User: The target is BamE, an outer membrane protein assembly factor from Bacteroidota, and the binder is a nanobody. Both chains are numbered sequentially from their first residue.
Target sequence: MSYNPNYPFDKEKWLTNKDKRYELSADIIESKMLIGKTKSEIKQLLGDEGNSDNSDYWNYYLGFRSGFAIIDASVLYNEFEDGKAVKIGQRET
Starting binder sequence: DVQLVESGGGLVQPGGSLRLSCAASESISNIALLAWYRQGPGEQRELVAVITYDGRTQYADSVKGRFTISRDNAKNMVYLLMSNLRPEDTAVYYCNRLYNYPWGQGTQVTVSS

Here is the predicted structure of the unmutated complex.
């Protein structure tokens, strides 16, 4: 089974160590810290990674993880309804 | 909002080569993952290649060894160099941030003798 650290979210670590974001994503998801937030608020928390304001489906890079997928990059996905985040999860590529 | 516009498609014979281009309307330097996708006739859109902010790449098994993704942050360009093309590579090719919407118009690649 894969080792998957679960550290508290830290904005500085998130912004400065993109390849280790997967260590923070479980806290983001489990705390529900993004649920109900606007796109602008999420950009303030996670930064601007080129997600479109016109899109209800955003993602953030989490780093590469070992796995069986053809492309091993992980992303934190965000789904919006009426401009507010309603679903947050993690996806392997 | 960053807009990505694909170009460089065309008709090519099996075994041939093409380079697709993707021009961004703004800086791509902050975009961690950029990708090429394709959609063949009657098929679902599939991920073809991914490139990270620092140039690491991954490819679908069907194109490994034949396709090369690259990015030029200074020119706000993403490229897909395709070689040894096969009829099954026939598709509309799309450039986008990984798992992002909306999609551009794409660029048609047709591999036919």
């Amino acid at each position: 089974m894969s080792y998957n650290p679960n550290y508290p979210f830290d904005k500085e670590k998130w912004l400065t160590n993109k390849d280790k974001r997967y260590e923070l994503s479980a806290d983001i998801i489990e705390s529900k810290m993004l649920i109900g937030k606007t796109k602008s608020e999420i950009k303030q928390l996670l930064g601007d990674e080129g997600n479109s304001d016109n899109s209800d489906y955003w993602n953030y890079y989490l780093g590469f993880r070992s796995g069986f997928a053809i492309i091993d990059a992980s992303v934190l996905y965000n789904e919006f309804e009426d401009g507010k985040a309603v679903k947050i999860g993690q996806r392997e590529t | 909002d960053v807009q990505l516009v694909e170009s460089g498609g065309g008709l090519v014979q099996p075994g041939g080569s093409l380079r697709l281009s993707c021009a961004a309307s703004e800086s791509i330097s902050n975009i961690a993952l950029l990708a090429w996708y394709r959609q063949g006739p009657g098929e679902q859109r599939e991920l073809v290649a991914v490139i990270t902010y620092d140039g690491r790449t991954q490819y679908a098994d069907s194109v490994k060894g034949r396709f090369t993704i690259s990015r030029d942050n200074a020119k706000n360009m993403v490229y897909l160099l395709m070689s040894n093309l096969r009829p099954e590579d026939t598709a509309v090719y799309y450039c986008n941030r990984l798992y992002n919407y909306p999609w551009g118009q794409g660029t048609q690649v047709t591999v036919s003798s």
What is this target, and where does the binder sit?

Reply: BamE belongs to the machinery that inserts barrel-shaped proteins into the bacterial outer membrane; the sequence may be one domain of it. The modelled site mixes three surfaces: a greasy patch with Phe64, Ile70 and Ile71; strand residues Tyr57, Asn59, Tyr61, Val75 and Arg91; and polar loops with Lys18, Asp19 and Asp48 to Ser52. In the starting binder, Tyr53 and Arg56 reach Asp19, Leu33 packs on Tyr61, and Arg97 hydrogen-bonds around the 49–51 loop. All of this, structures and binding effects alike, is computed by a prediction model; none of it was measured in a laboratory.

User: The start is the current lead. Tag the candidate with mutations L33F, Y59S, R97L and Y99R: better, worse or tie?

Reply: Tie, by prediction, so the lead stays. Phe33 keeps Leu33's packing on the target's Tyr61 and Ala73, and residue 59 makes only slight contact either way. Leu97 loses Arg97's hydrogen bonds to the 49–51 loop and Asn59, and Arg99 loses Tyr99's packing on Val75, Arg91 and Thr93. Binder Leu98 newly packs on Tyr61 and Val75, which may offset some of that.

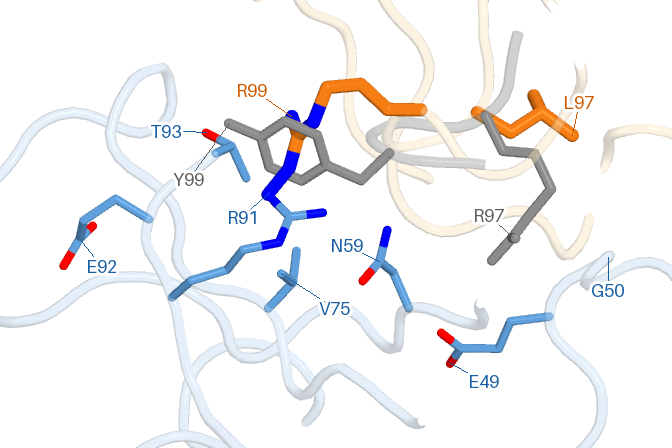
Y99R and R97L near target residues Asn59, Arg91 and Thr93, with the old side chains gray, the new ones orange and the target blue. Only one of the repeated predictions is pictured each time, with dashes for its possible hydrogen bonds; only those that persist from model to model count as bonds in the text.

User: What's the likely effect of N30Y, Q58W, Y99S and P102V on the same lead?

Reply: Likely a large loss in binding, and the lead stays. The model settles on no trustworthy placement, so new contacts can't be read. At stake are Asn30's hydrogen bond to Asp48's backbone, Gln58's packing on Phe64 and Ile71 plus its bond to Asp72's backbone, and Tyr99's packing on the strands. Pro102 had no steady contact. Gln58 both packs and hydrogen-bonds, so it may be hard to replace, but the four mutations can't be separated.

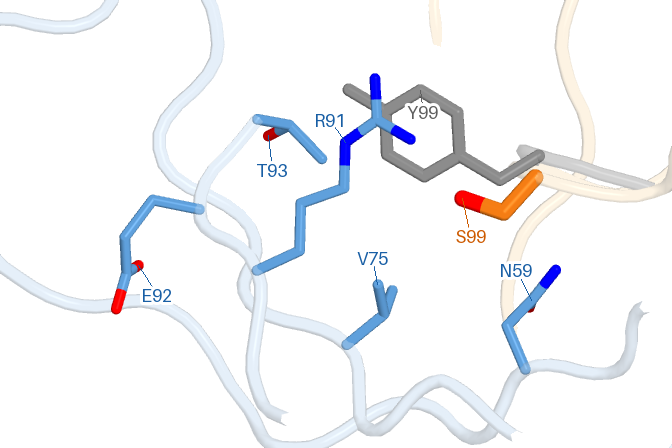
Y99S laid onto the earlier design's pose, near target residues Asn59, Val75, Arg91 and Thr93.

User: Would T52D, R56H, N100S and Y101D strengthen how the binder grips the target?

Reply: No, the predicted grip weakens, and the lead is unchanged. Thr52 packed on Phe64, Arg56 formed a salt bridge with Asp19 and a hydrogen bond to Tyr61, Tyr101 packed on Tyr57, and Asn100 made only light contacts. The new pose is too uncertain to show replacements. One plausible factor is R56H: histidine is mostly uncharged at neutral pH, so it likely pairs less well with Asp19.

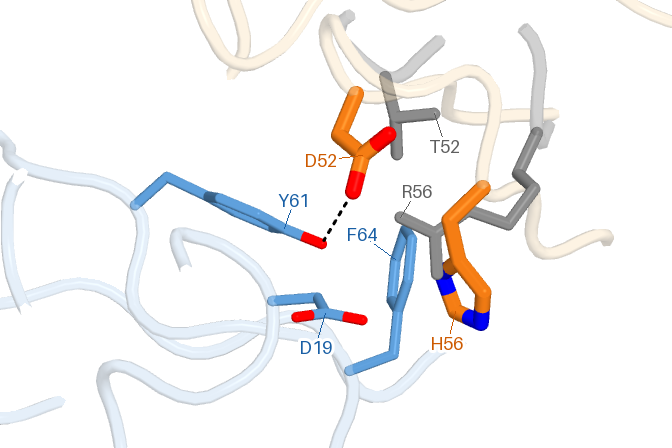
R56H and T52D near target residues Asp19, Tyr61 and Phe64.

User: Tag the N30Y, L33E candidate: better, worse or tie?

Reply: Worse, and by a wide margin in the prediction; the lead stays. Leu33 packs on Tyr61 and Ala73, while Asn30 hydrogen-bonds to Asp48's backbone. No reliable pose emerges for the pair. Glutamate's charge probably suits that largely nonpolar pocket poorly, whereas Phe33 kept the packing earlier. N30Y may share the blame.

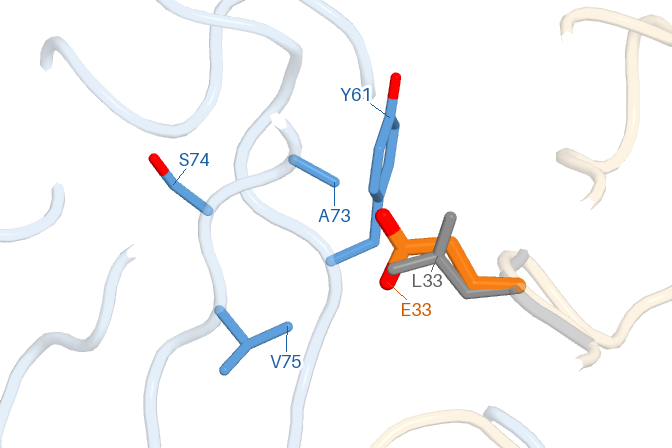
L33E laid onto the earlier design's pose, near target residues Tyr61, Ala73 and Val75.

User: What's the likely effect of Y53V alone?

Reply: Likely a large loss in binding, so Tyr53 stays in the lead. It packs on the target's Lys18 and Tyr61 and hydrogen-bonds to Asp19. Valine has neither an aromatic ring nor a hydroxyl, so it probably can't do both jobs. The model finds no dependable pose for it, but here a single mutation carries the whole predicted effect.

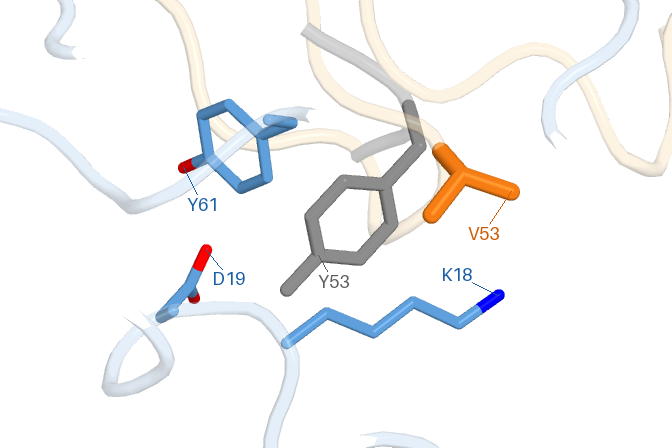
Y53V near target residues Lys18, Asp19 and Tyr61.

User: Would A32Q strengthen the grip?

Reply: Yes, the prediction has it strengthening binding, and A32Q becomes part of the current lead. Ala32 packed on Glu49 and Tyr61. Gln32 keeps both contacts, adds packing on Lys18 and hydrogen-bonds to it, and Arg97 gains a hydrogen bond to Asn59. The longer, polar side chain likely helps by reaching Lys18.

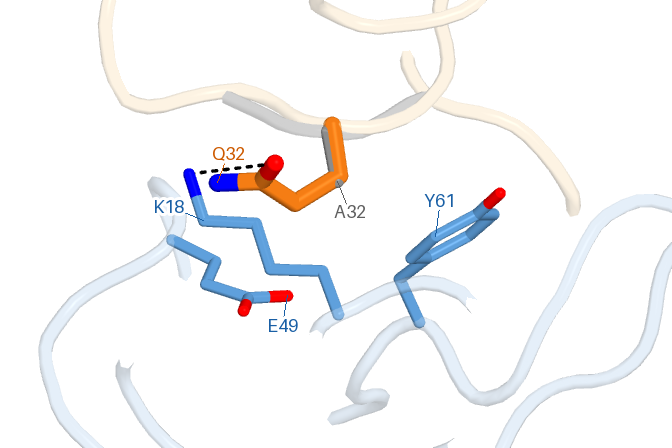
A32Q near target residues Lys18, Glu49 and Tyr61.

User: From that lead, tag Y101N: better, worse or tie?

Reply: Worse, in the prediction, so Tyr101 stays. Neither Tyr101 nor Asn101 has a steady target contact here, so the site itself explains little. The changes lie elsewhere: Asp1 loses its hydrogen bond to Ser52, and Tyr53 loses its bond to Asp19 and its packing on Tyr61. Arg97 gains a bond to Gly50's backbone and Tyr99 packs on Asn59, apparently without making up the difference.

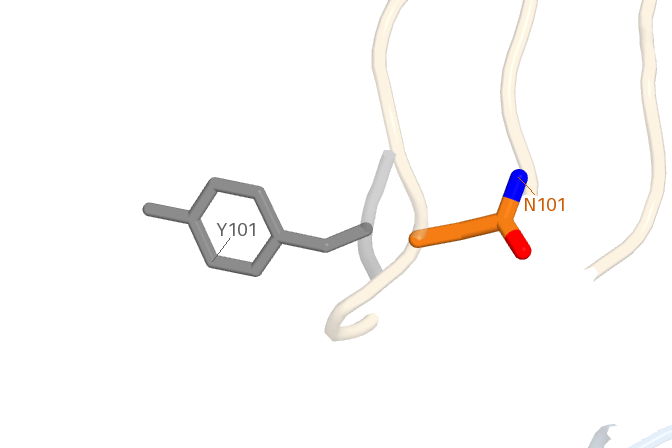
Y101N, with no target residue close enough to be drawn.

User: What's the likely effect of Q32A with D54N?

Reply: Likely a loss in binding; the lead keeps Gln32 and Asp54. Ala32 retains packing on Glu49 and Tyr61 but gives up Lys18, which fits the gain predicted for A32Q. D54N removes a negative charge sitting close to Asp19, yet any relief doesn't rescue the pair. Tyr53's bond to Asp19 and Arg97's bond to Asn59 also disappear, while Leu98 gains packing on Thr93.

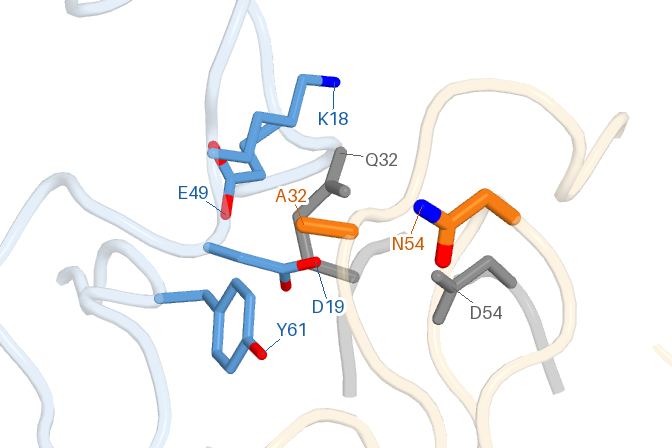
Q32A and D54N near target residues Lys18, Asp19, Glu49 and Tyr61.

User: Would N30D, Q32G, Q58H and Y99F strengthen the grip?

Reply: No, the predicted grip weakens greatly, and the lead stays. Asn30 bonds to Asp48's backbone and packs on Glu49, Gln32 holds Lys18, Gln58 packs on Phe64 and Ile71, and Tyr99 packs on the strands. With no credible pose, their replacements can't be judged singly. N30D does bring a negative charge towards acidic Asp48 and Glu49, a likely handicap.

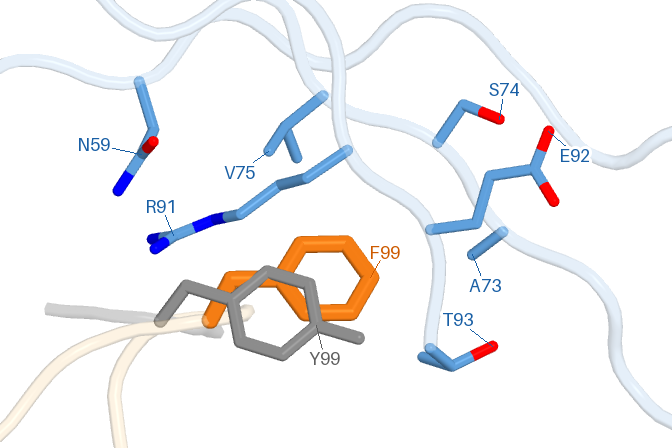
Y99F near target residues Asn59, Val75, Arg91 and Thr93.

User: Tag N30D, Q32G, T52S and Y53S: better, worse or tie?

Reply: Worse, again by a large predicted margin, with no change to the lead. The affected contacts are those of Asn30 and Gln32 just described, Thr52's packing on Phe64, and Tyr53's hold on Lys18, Asp19 and Tyr61. The model can't place this candidate firmly. Small Ser53 probably loses the broad aromatic packing, in line with Y53V, though the other three mutations may contribute.

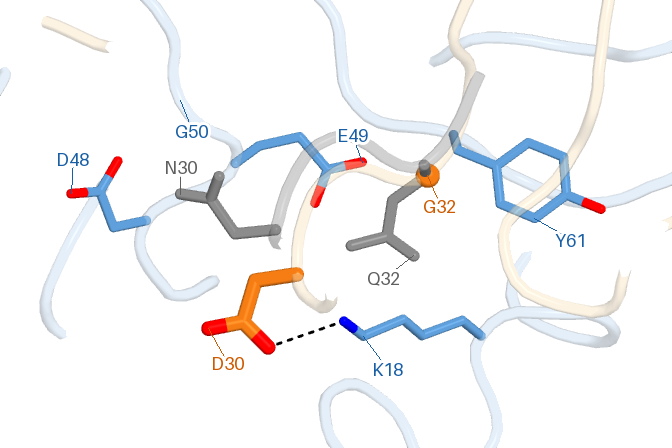
N30D and Q32G near target residues Lys18, Asp48, Glu49 and Tyr61.

User: What's the likely effect of L33T and Y53L?

Reply: Likely a large loss in binding, and the lead stands. Leu33 packs on Tyr61, and Tyr53 touches Lys18 and Tyr61 while bonding to Asp19. Leu53 is greasy but can't form a side-chain hydrogen bond to Asp19, a probable weakness. L33T could also matter, and the unresolved pose doesn't divide the effect.

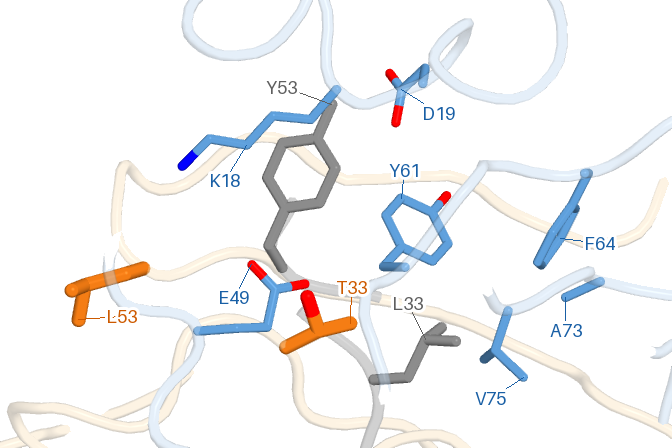
L33T and Y53L near target residues Lys18, Asp19, Tyr61 and Ala73.

User: Would Q32G, T52I, Y59P and L98N strengthen the grip?

Reply: Yes, it strengthens binding greatly in the prediction, and all four mutations enter the lead. The pose shifts. Gly32 gives up the Lys18 contacts, but Ile52 packs on Tyr61 and Ile70 instead of Phe64, and Asn98 packs on Val75 where Leu98 had only light contacts. Residue 59 still merely grazes Ile71. Near the binder's start, Asp1 and Asn54 pair backbone to backbone, Val2 packs on Ser52 and Glu26 hydrogen-bonds to it. Greasy Ile52 likely suits its new neighbors, but no single mutation can claim the gain.

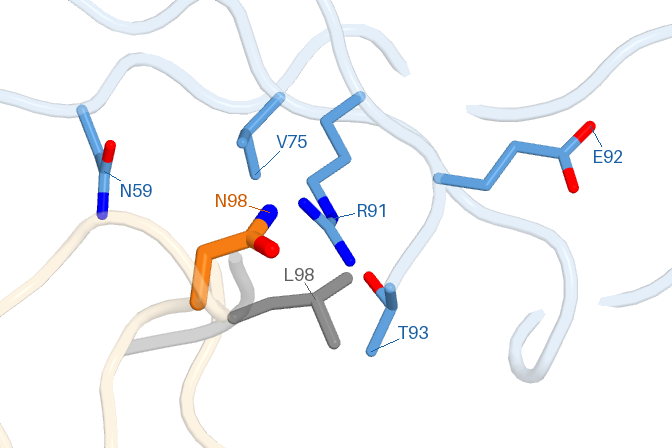
L98N with the old binder laid onto the new pose, near target residues Asn59, Val75, Arg91 and Thr93.

User: From this new lead, tag I31V with P102G: better, worse or tie?

Reply: Worse, by prediction, so both residues stay. Ile31 packs on Gly50, while Val31 only brushes Glu49; Pro102 packs on Tyr57, while Gly102 has no steady contact. Both replacements are smaller, which likely costs contact surface. New hydrogen bonds from Gly32 to Glu49 and Asn98 to Asn59 don't compensate.

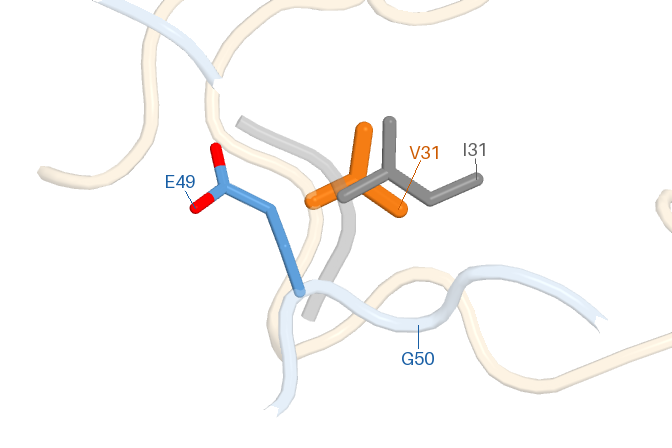
I31V near target residues Glu49 and Gly50.

User: What's the likely effect of N100Q and Y101E?

Reply: Likely a large loss in binding; the lead is unchanged. Asn100 packs on Tyr77, whereas Gln100 packs on Asn59 and hydrogen-bonds to the backbones of Tyr57 and Asn59. Tyr101 packs on Tyr57, but Glu101 finds no steady partner. Val2's packing and Glu26's bond at Ser52 vanish too. Losing the aromatic contact at 101 without a replacement may hurt, though the pair can't be split.

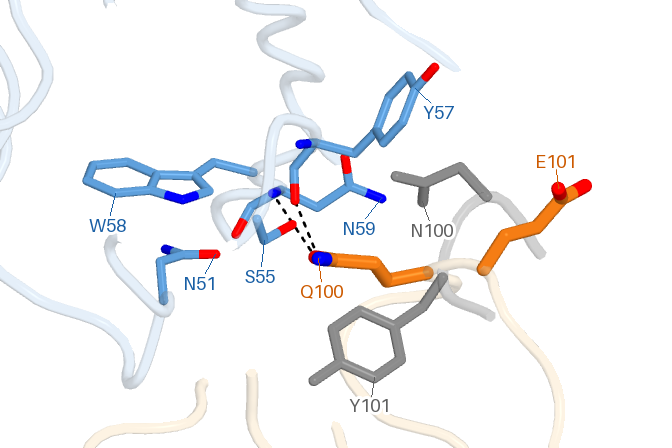
N100Q and Y101E with the old binder laid onto the new pose, near target residues Tyr57 and Asn59.

User: Would Y99R and Y101N strengthen the grip?

Reply: Yes, the model expects stronger binding, and both mutations join the lead. Tyr99 packed on Arg91. Arg99 packs on Arg91 and Thr93 and hydrogen-bonds to Thr93's backbone, despite the nearby like charge on Arg91. Asn101 trades packing on Tyr57 for a hydrogen bond to Asn59, and Asn100 gains one to Arg91. These added polar contacts probably help. Y101N alone looked worse in the earlier pose, so its value seems to depend on context.

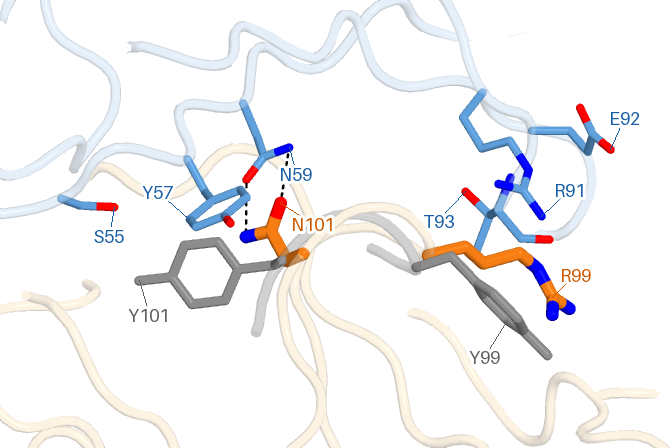
Y99R and Y101N near target residues Tyr57, Asn59, Arg91 and Thr93.

User: Tag R97V with N98I: better, worse or tie?

Reply: Worse, by a large predicted margin, so Arg97 and Asn98 stay. Arg97 hydrogen-bonds to the backbones of Glu49 and Gly50 and to Asn51, and packs on Asn59; Val97 only skims Asn59. Ile98 keeps Val75 and adds Thr93. Asn101's bond to Asn59 and Pro102's packing on Tyr57 are lost as well. Valine can't make Arg97's side-chain hydrogen bonds, a likely cost, although R97L was tolerated within the first candidate's mix.

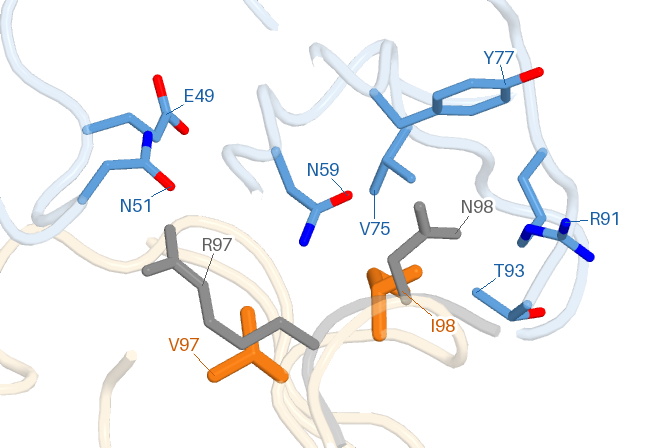
N98I and R97V near target residues Glu49, Asn51, Asn59, Val75 and Thr93.

User: Which design is the overall best, and what does this target want from a binder?

Reply: The best is the lead carrying A32G, T52I, Y59P, L98N, Y99R and Y101N relative to the start, predicted to bind far better than it.
Final binder sequence: DVQLVESGGGLVQPGGSLRLSCAASESISNIGLLAWYRQGPGEQRELVAVIIYDGRTQPADSVKGRFTISRDNAKNMVYLLMSNLRPEDTAVYYCNRNRNNPWGQGTQVTVSS

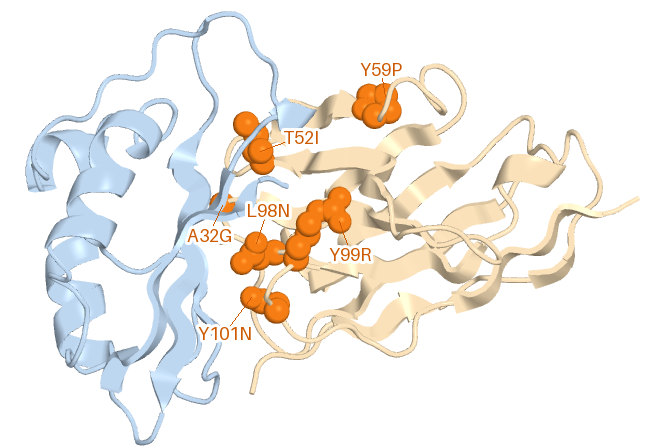
The whole final complex, with the target pale blue, the binder pale orange and the side chains that differ from the start as orange spheres.

The clearest preference is Tyr53: it meets Lys18, Asp19 and Tyr61, and valine alone is predicted to be very costly; serine and leucine also fail, in mixed company. Arg56 complements Asp19's charge, and position 33 favors a greasy side chain against Tyr61, with charged or polar replacements appearing only in losing combinations. Position 52 seems to suit isoleucine beside Tyr61 and Ile70, and Gln58 is worth keeping against Ile70 and Ile71.

In the third loop, the predictions favor Arg97 for the 49–51 loop, though the tie with leucine leaves doubt. Asn98, Arg99, Asn100 and Asn101 work together along the strands, and Pro102 covers Tyr57. Position 32 depends on the pose: glutamine helps in the earlier one, while glycine belongs to the best one.

What the predictions advise against is shrinking Tyr53, putting a charge at position 33, adding acid near Asp48 and Glu49, or judging a mutation apart from its pose. Most of these lessons come from combined mutations, so they are leads to test, not rules.